# Side-chain swaps in a nanobody against DctD

The site on DctD, a C4-dicarboxylate transport transcriptional regulatory protein from Zetaproteobacteria, poses a problem of mixed chemistry. Its helices and an adjoining loop place leucine, phenylalanine and proline next to acidic side chains. A binder has to cover the nonpolar surface while leaving those carboxylates either water or a polar partner.

Target sequence: MPIYIVDDNSDLSEFLSCLLTDIGYTTHSFSHPSDAIAHMQKTRQKPSILITDYNLPAMNGFELHLKALSLFENIKTIVISGRNVSEKIGKLHFLQKPFSPDEIAQLIQSIKTNDE

Starting nanobody, numbered sequentially rather than by an antibody scheme: EVQLVESGGGVVQPGRSLRLSCAASGFLFGHYYMHWVRQAPGKGLEWIGNIRVRDRTDYNPSLKSLVTISRDDSTNTLYLQMNSLRAEDTAIYYCARGGGVGVENPHDIGYFDSWGKGTLVTVSS

Computed backbone of the complex, before any changes:
């Protein structure tokens, strides 16, 4: 079950892919939210976690989460932002930039543990 | 405990090369951005460059022709290769760990959360 990474910042996207692969996850990275949605539609593969920047081309990360919900139930989503947008994303997980490798790894492990 | 220990400093003649090492421990070395910074006598801290995931590097434009940063994740060691050294390269050289990702200015030393004690390089005849 892959983790999806949706962020138009290529350095951050590569960091997340590298970190998550190293700790045992399969990842798919997308620089545009429409590509992530198209991939979900084509493969019919539910992401185990959707990691998205809040600020994306064409839509925000909460809107991307809602589009993913139209395809699959129980989407687990982490929203990343430089600003505190927690009031704009409901009950989704939030990680404020800058964050350390340990912070994102611990958050993902927490989500996976509680998803049993 | 995070530890960074620089080595390889010393006295070197102008025009020669020198390789500095930084032994890292206490953290997942390959996942953190790692930096070299120097401080010449009577001067402020000068960022030299960094190395990131997949061994991508960025350099201070004024120094990029003189230096190469590399690392060996199997030994948790960061390297700084310096070439064609001049007297103005006399400085204490520090390695530092970047404290987070997604910063607006990744070479802002204010975001470095762990520093070594430095190693002195003296370029003298």
């Amino acid at each position: 079950m892959p983790i999806y990474i949706v962020d138009d910042n290529s350095d951050l996207s590569e960091f997340l892919s590298c970190l998550l692969t190293d700790i045992g996850y399969t990842t798919h990275s997308f620089s545009h939210p429409s590509d992530a949605i198209a991939h979900m539609q084509k493969t019919r593969q539910k992401p185990s976690i959707l990691i998205t920047d809040y600020n994306l081309p064409a839509m925000n990360g909460f809107e991307l989460h809602l589009k993913a919900l139209s395809l699959f139930e129980n989407i687990k989503t982490i929203v990343i932002s430089g600003r505190n947008v927690s009031e704009k994303i409901g009950k989704l997980h939030f990680l404020q930039k800058p964050f350390s490798p340990d912070e994102i790894a611990q958050l993902i492990q927490s989500i996976k543990t509680n998803d049993e | 405990e995070v530890q960074l220990v620089e080595s390889g400093g010393g006295v070197v003649q102008p025009g020669r090369s020198l390789r500095l090492s930084c032994a890292a421990s206490g953290f997942l070395f390959g996942h953190y951005y790692m930096h070299w910074v120097r401080q010449a006598p009577g001067k402020g801290l000068e960022w030299i460059g960094n190395i990131r995931v997949r061994d991508r590097t960025d350099y201070n434009p004024s120094l990029k022709s003189l230096v190469t940063i590399s690392r060996d994740d199997s030994t948790n060691t960061l390297y700084l290769q310096m070439n064609s050294l001049r007297a103005e390269d006399t400085a204490i050289y520090y390695c530092a760990r970047g404290g987070g990702v997604g910063v607006e200015n990744p070479h802002d030393i204010g975001y470095f959360d762990s520093w070594g004690k430095g190693t002195l390089v003296t370029v003298s005849s």

All structures and outcomes here are computed predictions, not laboratory measurements. Each trial is made on and compared with the reference, the best design so far.

## 1. Gly99Ala

Applied to this binder, Gly99Ala is predicted to be neutral for binding. This CDR3 position only grazes target Ser100, with or without the methyl group. The starting design remains the reference.

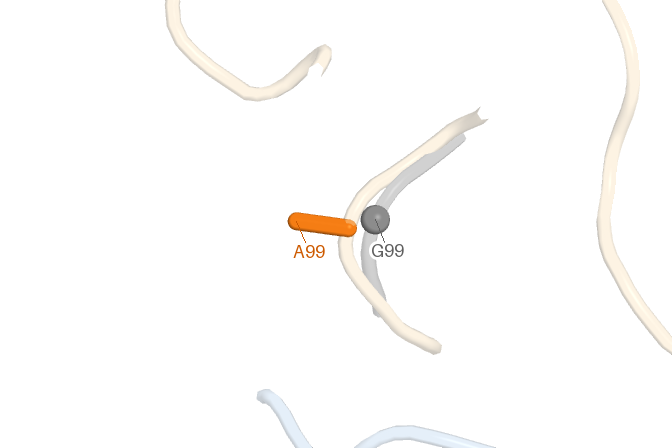
Gly99Ala, with the old side chain gray and the new one orange; target residues, blue in other close-ups, are too distant to be drawn. Here and below, any dashes link polar atoms that lie close in one sampled model; a bond that most other predictions lack is treated as absent in the text.

## 2. Gly30Arg + Val103Tyr

Gly30Arg + Val103Tyr would seem to leave predicted affinity higher. In CDR1, Arg30 forms a salt bridge with target Asp22, where glycine has no lasting contact. In CDR3, Tyr103 rests against target Pro98 as valine does, but offers a broad aromatic face. Either swap could supply the gain, and both enter the reference.

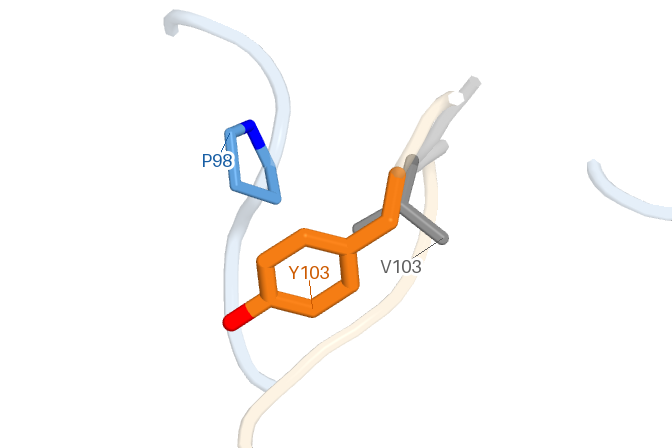
Val103Tyr beside target Pro98.

## 3. Tyr32Gly

For Tyr32Gly, the prediction is a large regression from the reference. Tyr32 in CDR1 lies against target Pro101 and hydrogen-bonds to target Asp102. With glycine, the binder cannot be placed reliably on the target, which suggests that the side chain anchors this loop. Tyr32 stays.

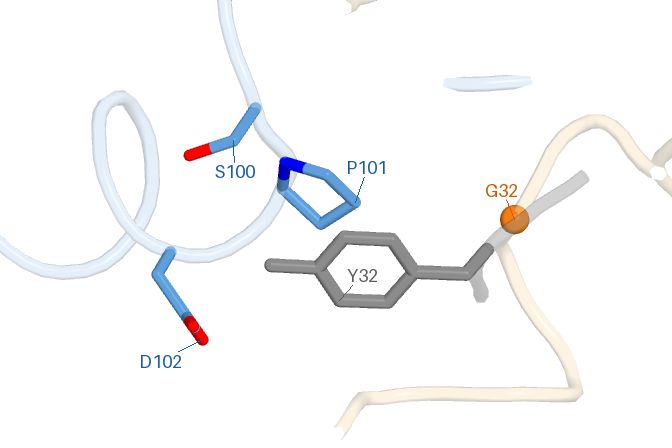
Tyr32Gly with target Ser100, Pro101 and Asp102.

## 4. Arg56Lys

Arg56Lys keeps this binder's modelled affinity about the same. Arg56 in CDR2 both packs against target Glu14 and pairs with its charge. Lysine gives up the packing but forms salt bridges with target Asp11 and Glu14, apparently an even trade. The reference keeps arginine.

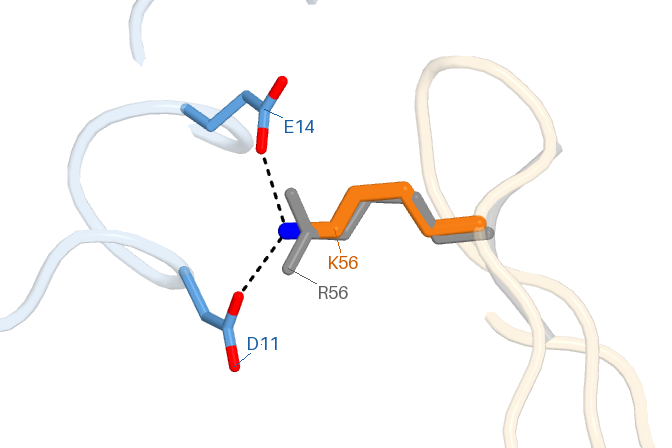
Arg56Lys with target Asp11 and Glu14.

## 5. His31Phe + Val101Ala

Computed against the reference, His31Phe + Val101Ala is negative for binding. In CDR1, Phe31 preserves histidine's contacts with target Leu19, Asp22 and Pro101 and adds Cys18, but cannot hydrogen-bond to Asp22. In CDR3, Ala101 retains the backbone hydrogen bond to target Phe99 and the contact with Phe15, yet loses valine's packing against Leu12 and Phe99. Either the polar or the nonpolar loss could be responsible, and neither swap is kept.

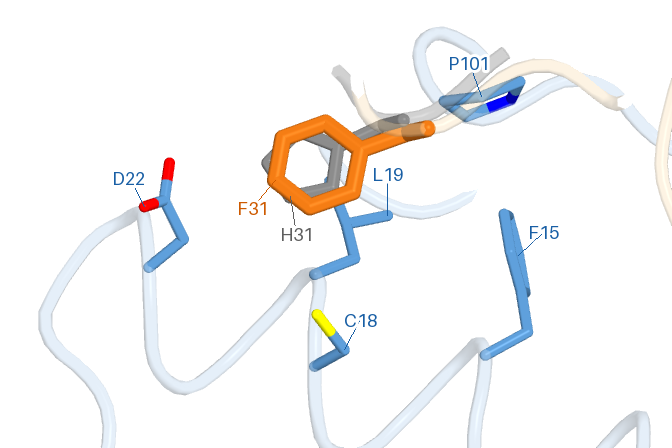
His31Phe with target Phe15, Cys18, Leu19, Asp22 and Pro101.

## 6. Arg30Met

In this binder, Arg30Met is predicted to be neutral. The salt bridge to target Asp22 gives way to a glancing contact, so that charge pair appears dispensable. This hints that Tyr103 contributes to the gain in trial 2, without isolating its effect. Arg30 stays.

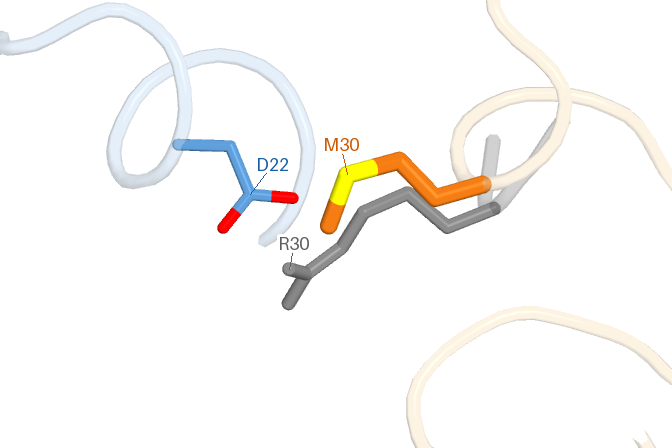
Arg30Met beside target Asp22.

## 7. Arg56Tyr

It would seem that Arg56Tyr leaves computed affinity lower. Tyrosine merely brushes target Glu14 and forms no salt bridge. Binder Val53 also loses contact with Glu14, although binder His31 gains one with target Cys18. A bulky, uncharged ring probably suits this acidic patch less well than arginine or lysine, and the swap is dropped.

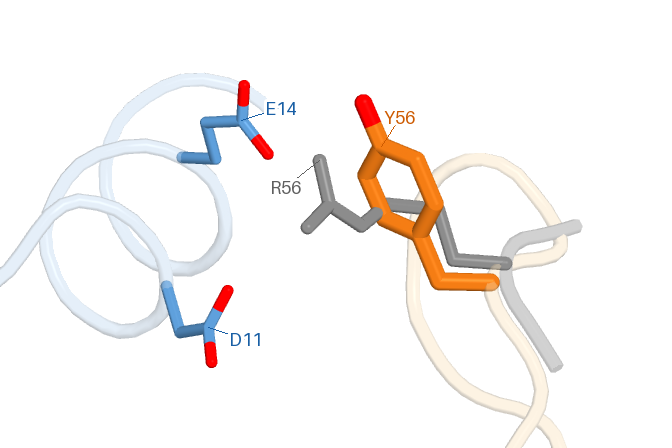
Arg56Tyr with target Asp11 and Glu14.

## 8. Tyr32Met

Tyr32Met registers as a predicted regression from the reference. Methionine still meets target Pro101 but loses the hydrogen bond to Asp102, and a salt bridge between binder Arg54 and target Glu14 disappears too. The retained packing may explain why methionine costs less than glycine. Tyr32 is kept.

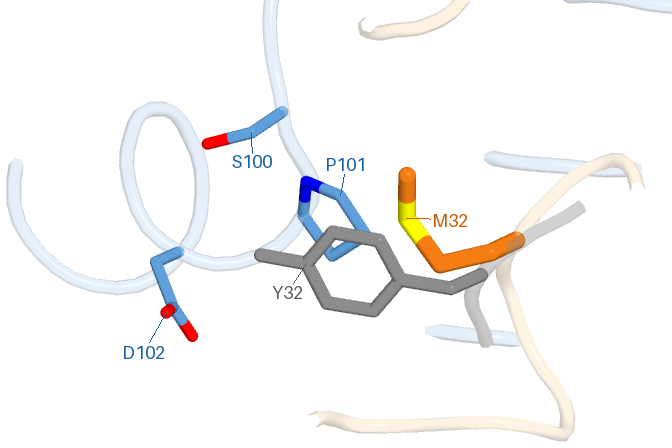
Tyr32Met with target Ser100, Pro101 and Asp102.

## 9. Arg30His + Tyr103Arg

The effect of Arg30His + Tyr103Arg is to lower expected affinity. His30 makes a hydrogen bond to target Asp22 in place of the salt bridge, while Arg103 still lies against target Pro98. Since position 30 tolerates methionine, the loss of the aromatic ring beside proline is a plausible cause, though the swaps are not separated. Neither is carried forward.

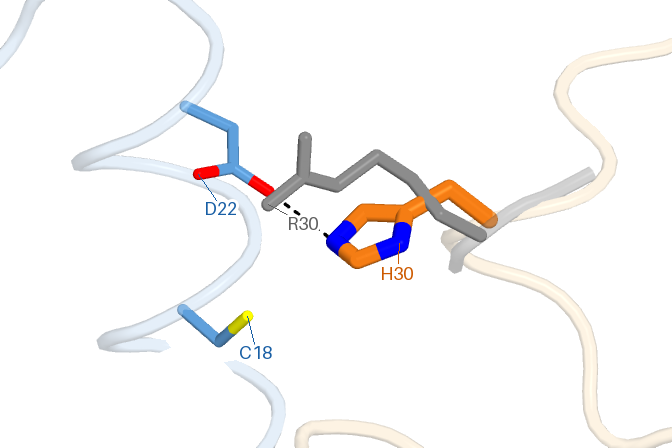
Arg30His with target Cys18 and Asp22.

## 10. Gly110Ser

Compared with the reference, Gly110Ser is computed to be positive for binding. Neither residue at this CDR3 position touches the target consistently, so contacts do not explain the gain. Serine might restrict the loop's flexibility. It joins the reference.

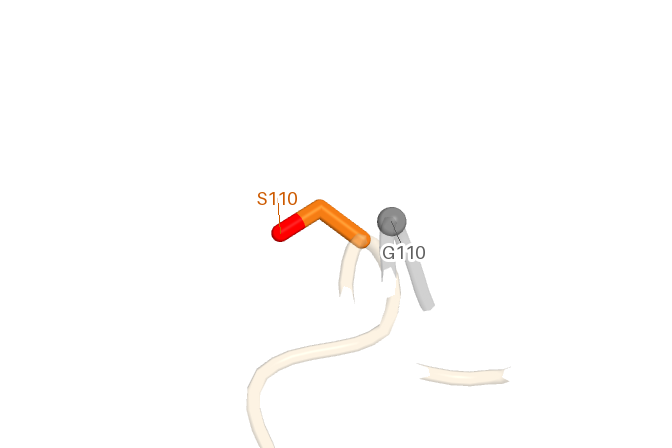
Gly110Ser, with no target residue near enough to be drawn.

## 11. Arg54Leu + Arg56Pro

Applied together, Arg54Leu + Arg56Pro is predicted to be neutral for binding. CDR2 loses its salt bridges to target Glu14: Leu54 lies against Glu14 and Cys18, while Pro56 makes no persistent contact. Binder Val53 loses target Glu14 and Phe15, and binder Val101 loses target Leu12.

Meanwhile, binder Leu28 gains packing against target Pro101 and Asp102, with a backbone hydrogen bond to the latter. The binder may settle differently, with CDR1 offsetting the losses. The reference is unchanged.

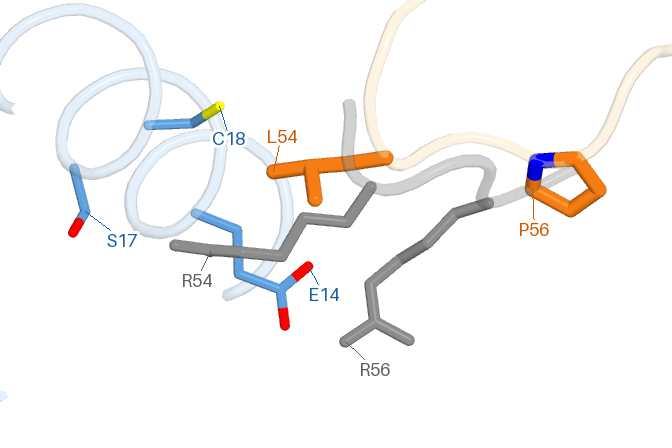
Arg54Leu + Arg56Pro with target Glu14, Ser17 and Cys18.

## 12. Tyr33Arg

Tyr33Arg appears to leave modelled affinity lower. Tyr33 in CDR1 only skims target Asp11 and Phe15, whereas arginine forms a salt bridge with Asp11. The contacts alone do not explain the decline, though stripping water from a charge near Phe15 may cost more than the pairing returns. Tyr33 stays.

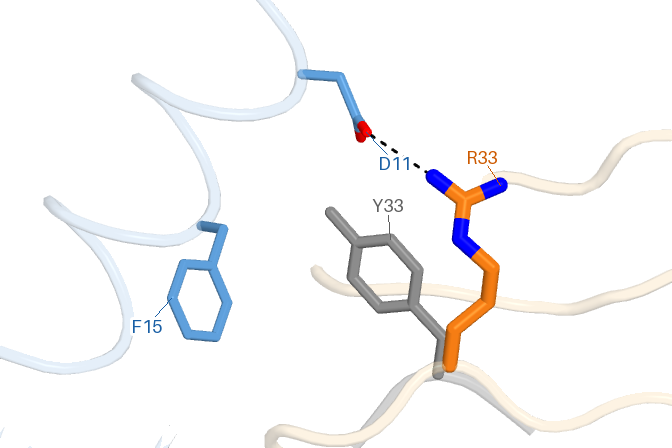
Tyr33Arg with target Asp11 and Phe15.

## 13. Gly98Ala

For Gly98Ala, the prediction is an improvement on the reference. This CDR3 position has no stable target contact before or after. Elsewhere, binder Tyr33 gains a hydrogen bond to target Asp11 and packing against Phe15, and binder Arg54 reaches target Cys18. Alanine may therefore act indirectly, by seating the neighbouring loops. It is carried forward.

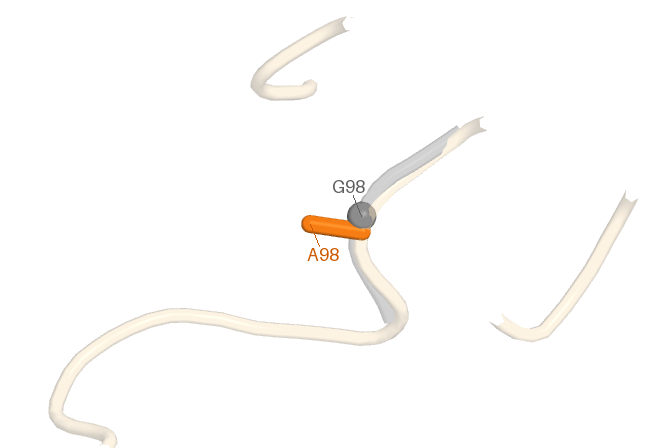
Gly98Ala, with no target residue close enough to appear.

## 14. Phe112Leu

Phe112Leu keeps expected affinity essentially unchanged. Neither side chain at this CDR3 position engages the target steadily, and leucine presumably fills any internal nonpolar role adequately. The reference keeps Phe112.

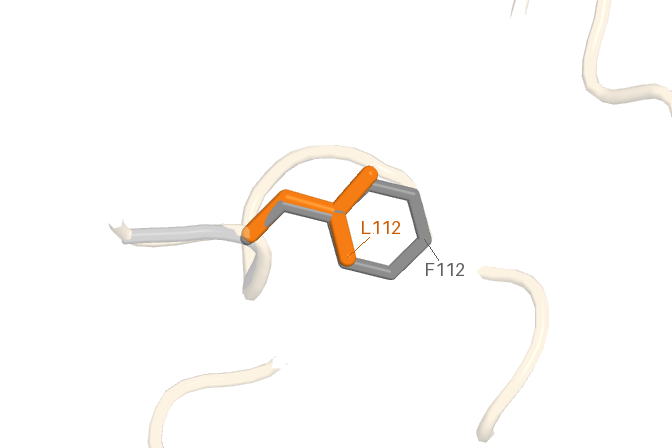
Phe112Leu, with no target residue within drawing distance.

## 15. Leu28Pro + Tyr111Gly

Computed against the reference, Leu28Pro + Tyr111Gly is positive for binding. Position 28 in CDR1 and position 111 in CDR3 lack sustained target contacts in both designs, so contacts offer no explanation. Proline could stiffen CDR1, or removing the tyrosine ring could let CDR3 settle. Both swaps enter the reference.

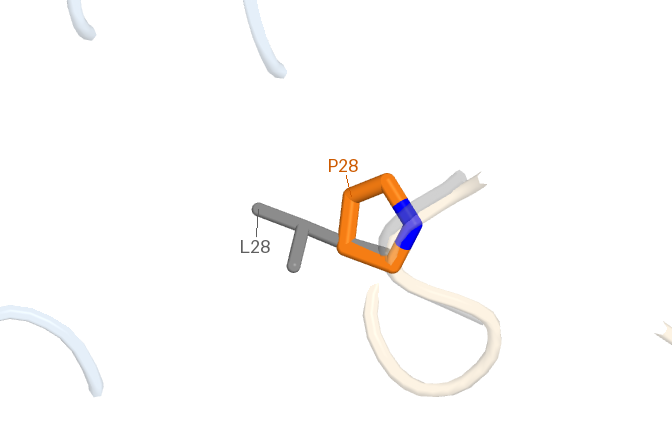
Leu28Pro, with no target residue near enough to be shown.

## 16. Tyr103Phe

Applied to this binder, Tyr103Phe is predicted to be neutral. Either ring rests on target Pro98, suggesting that the hydroxyl adds little. Binder His31 gains packing against target Asp22 without evident benefit. Tyr103 stays.

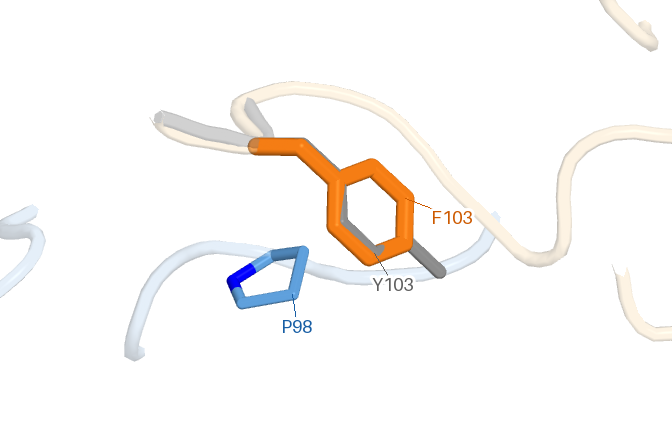
Tyr103Phe beside target Pro98.

## 17. Arg54Ser + Gly99Gln

Arg54Ser + Gly99Gln would seem to leave predicted affinity far lower. Ser54 still touches target Glu14, but exchanges the salt bridge for a hydrogen bond and no longer reaches Cys18. Binder Val53 also loses Glu14, while Gln99 only grazes target Ser100 and Pro101. Reduced helix coverage by CDR2, crowding by glutamine in CDR3, or both could be responsible. Neither swap is kept.

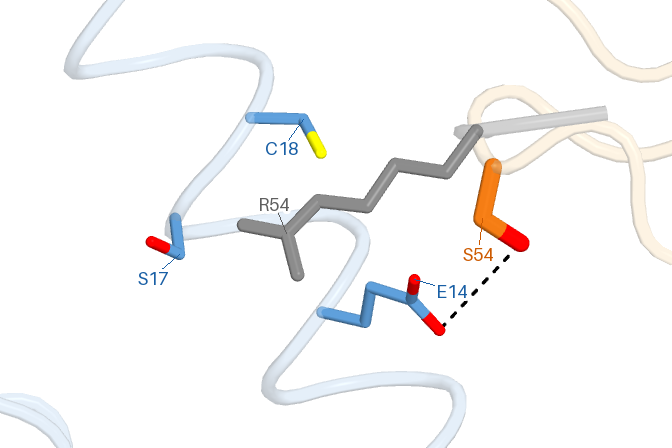
Arg54Ser with target Glu14, Ser17 and Cys18.

## The resulting design and what the predictions favor

The best design is the reference from trial 15, carrying Leu28Pro + Gly30Arg + Gly98Ala + Val103Tyr + Gly110Ser + Tyr111Gly. It is predicted to bind far better than the start, and its interface is modelled with confidence.

Final sequence: EVQLVESGGGVVQPGRSLRLSCAASGFPFRHYYMHWVRQAPGKGLEWIGNIRVRDRTDYNPSLKSLVTISRDDSTNTLYLQMNSLRAEDTAIYYCARAGGVGYENPHDISGFDSWGKGTLVTVSS

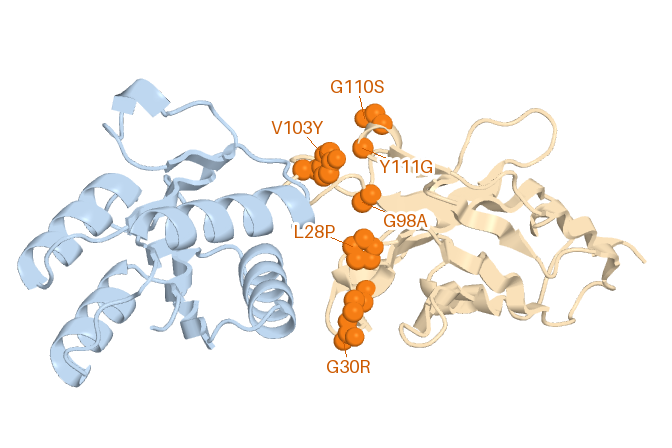
The whole final complex, with the target pale blue, the binder pale orange and side chains that differ from the start as orange spheres.

The predictions favor nonpolar cover for the target's hydrophobic residues. Binder Val101 sits against target Leu12, Phe15 and Phe99 and hydrogen-bonds to the Phe99 backbone, while binder Val53 covers target Glu14, Phe15 and Cys18. Aromatic rings appear to suit the target's prolines: tyrosine at binder position 32 for Pro101, and tyrosine or phenylalanine at 103 for Pro98. Binder Tyr33 adds cover for target Phe15.

Around this core, the favored design gives the target's acids polar partners. Binder Arg52 pairs with Asp11, Arg54 and Arg56 with Glu14, and His31 and Arg30 with Asp22. Lysine serves equally at 56 and methionine at 30, and even the Glu14 salt bridges can be lost when other contacts appear. Away from direct contact, the predictions favor binder Ala98, Ser110, and Pro28 together with Gly111, possibly through loop shape.

They disfavor glycine above all at binder position 32, as well as methionine there, arginine at 33 and tyrosine at 56. The pairs His31Phe + Val101Ala, Arg30His + Tyr103Arg and especially Arg54Ser + Gly99Gln are also predicted to weaken binding. Acidic as this site is, a new salt bridge does not by itself bring a predicted gain.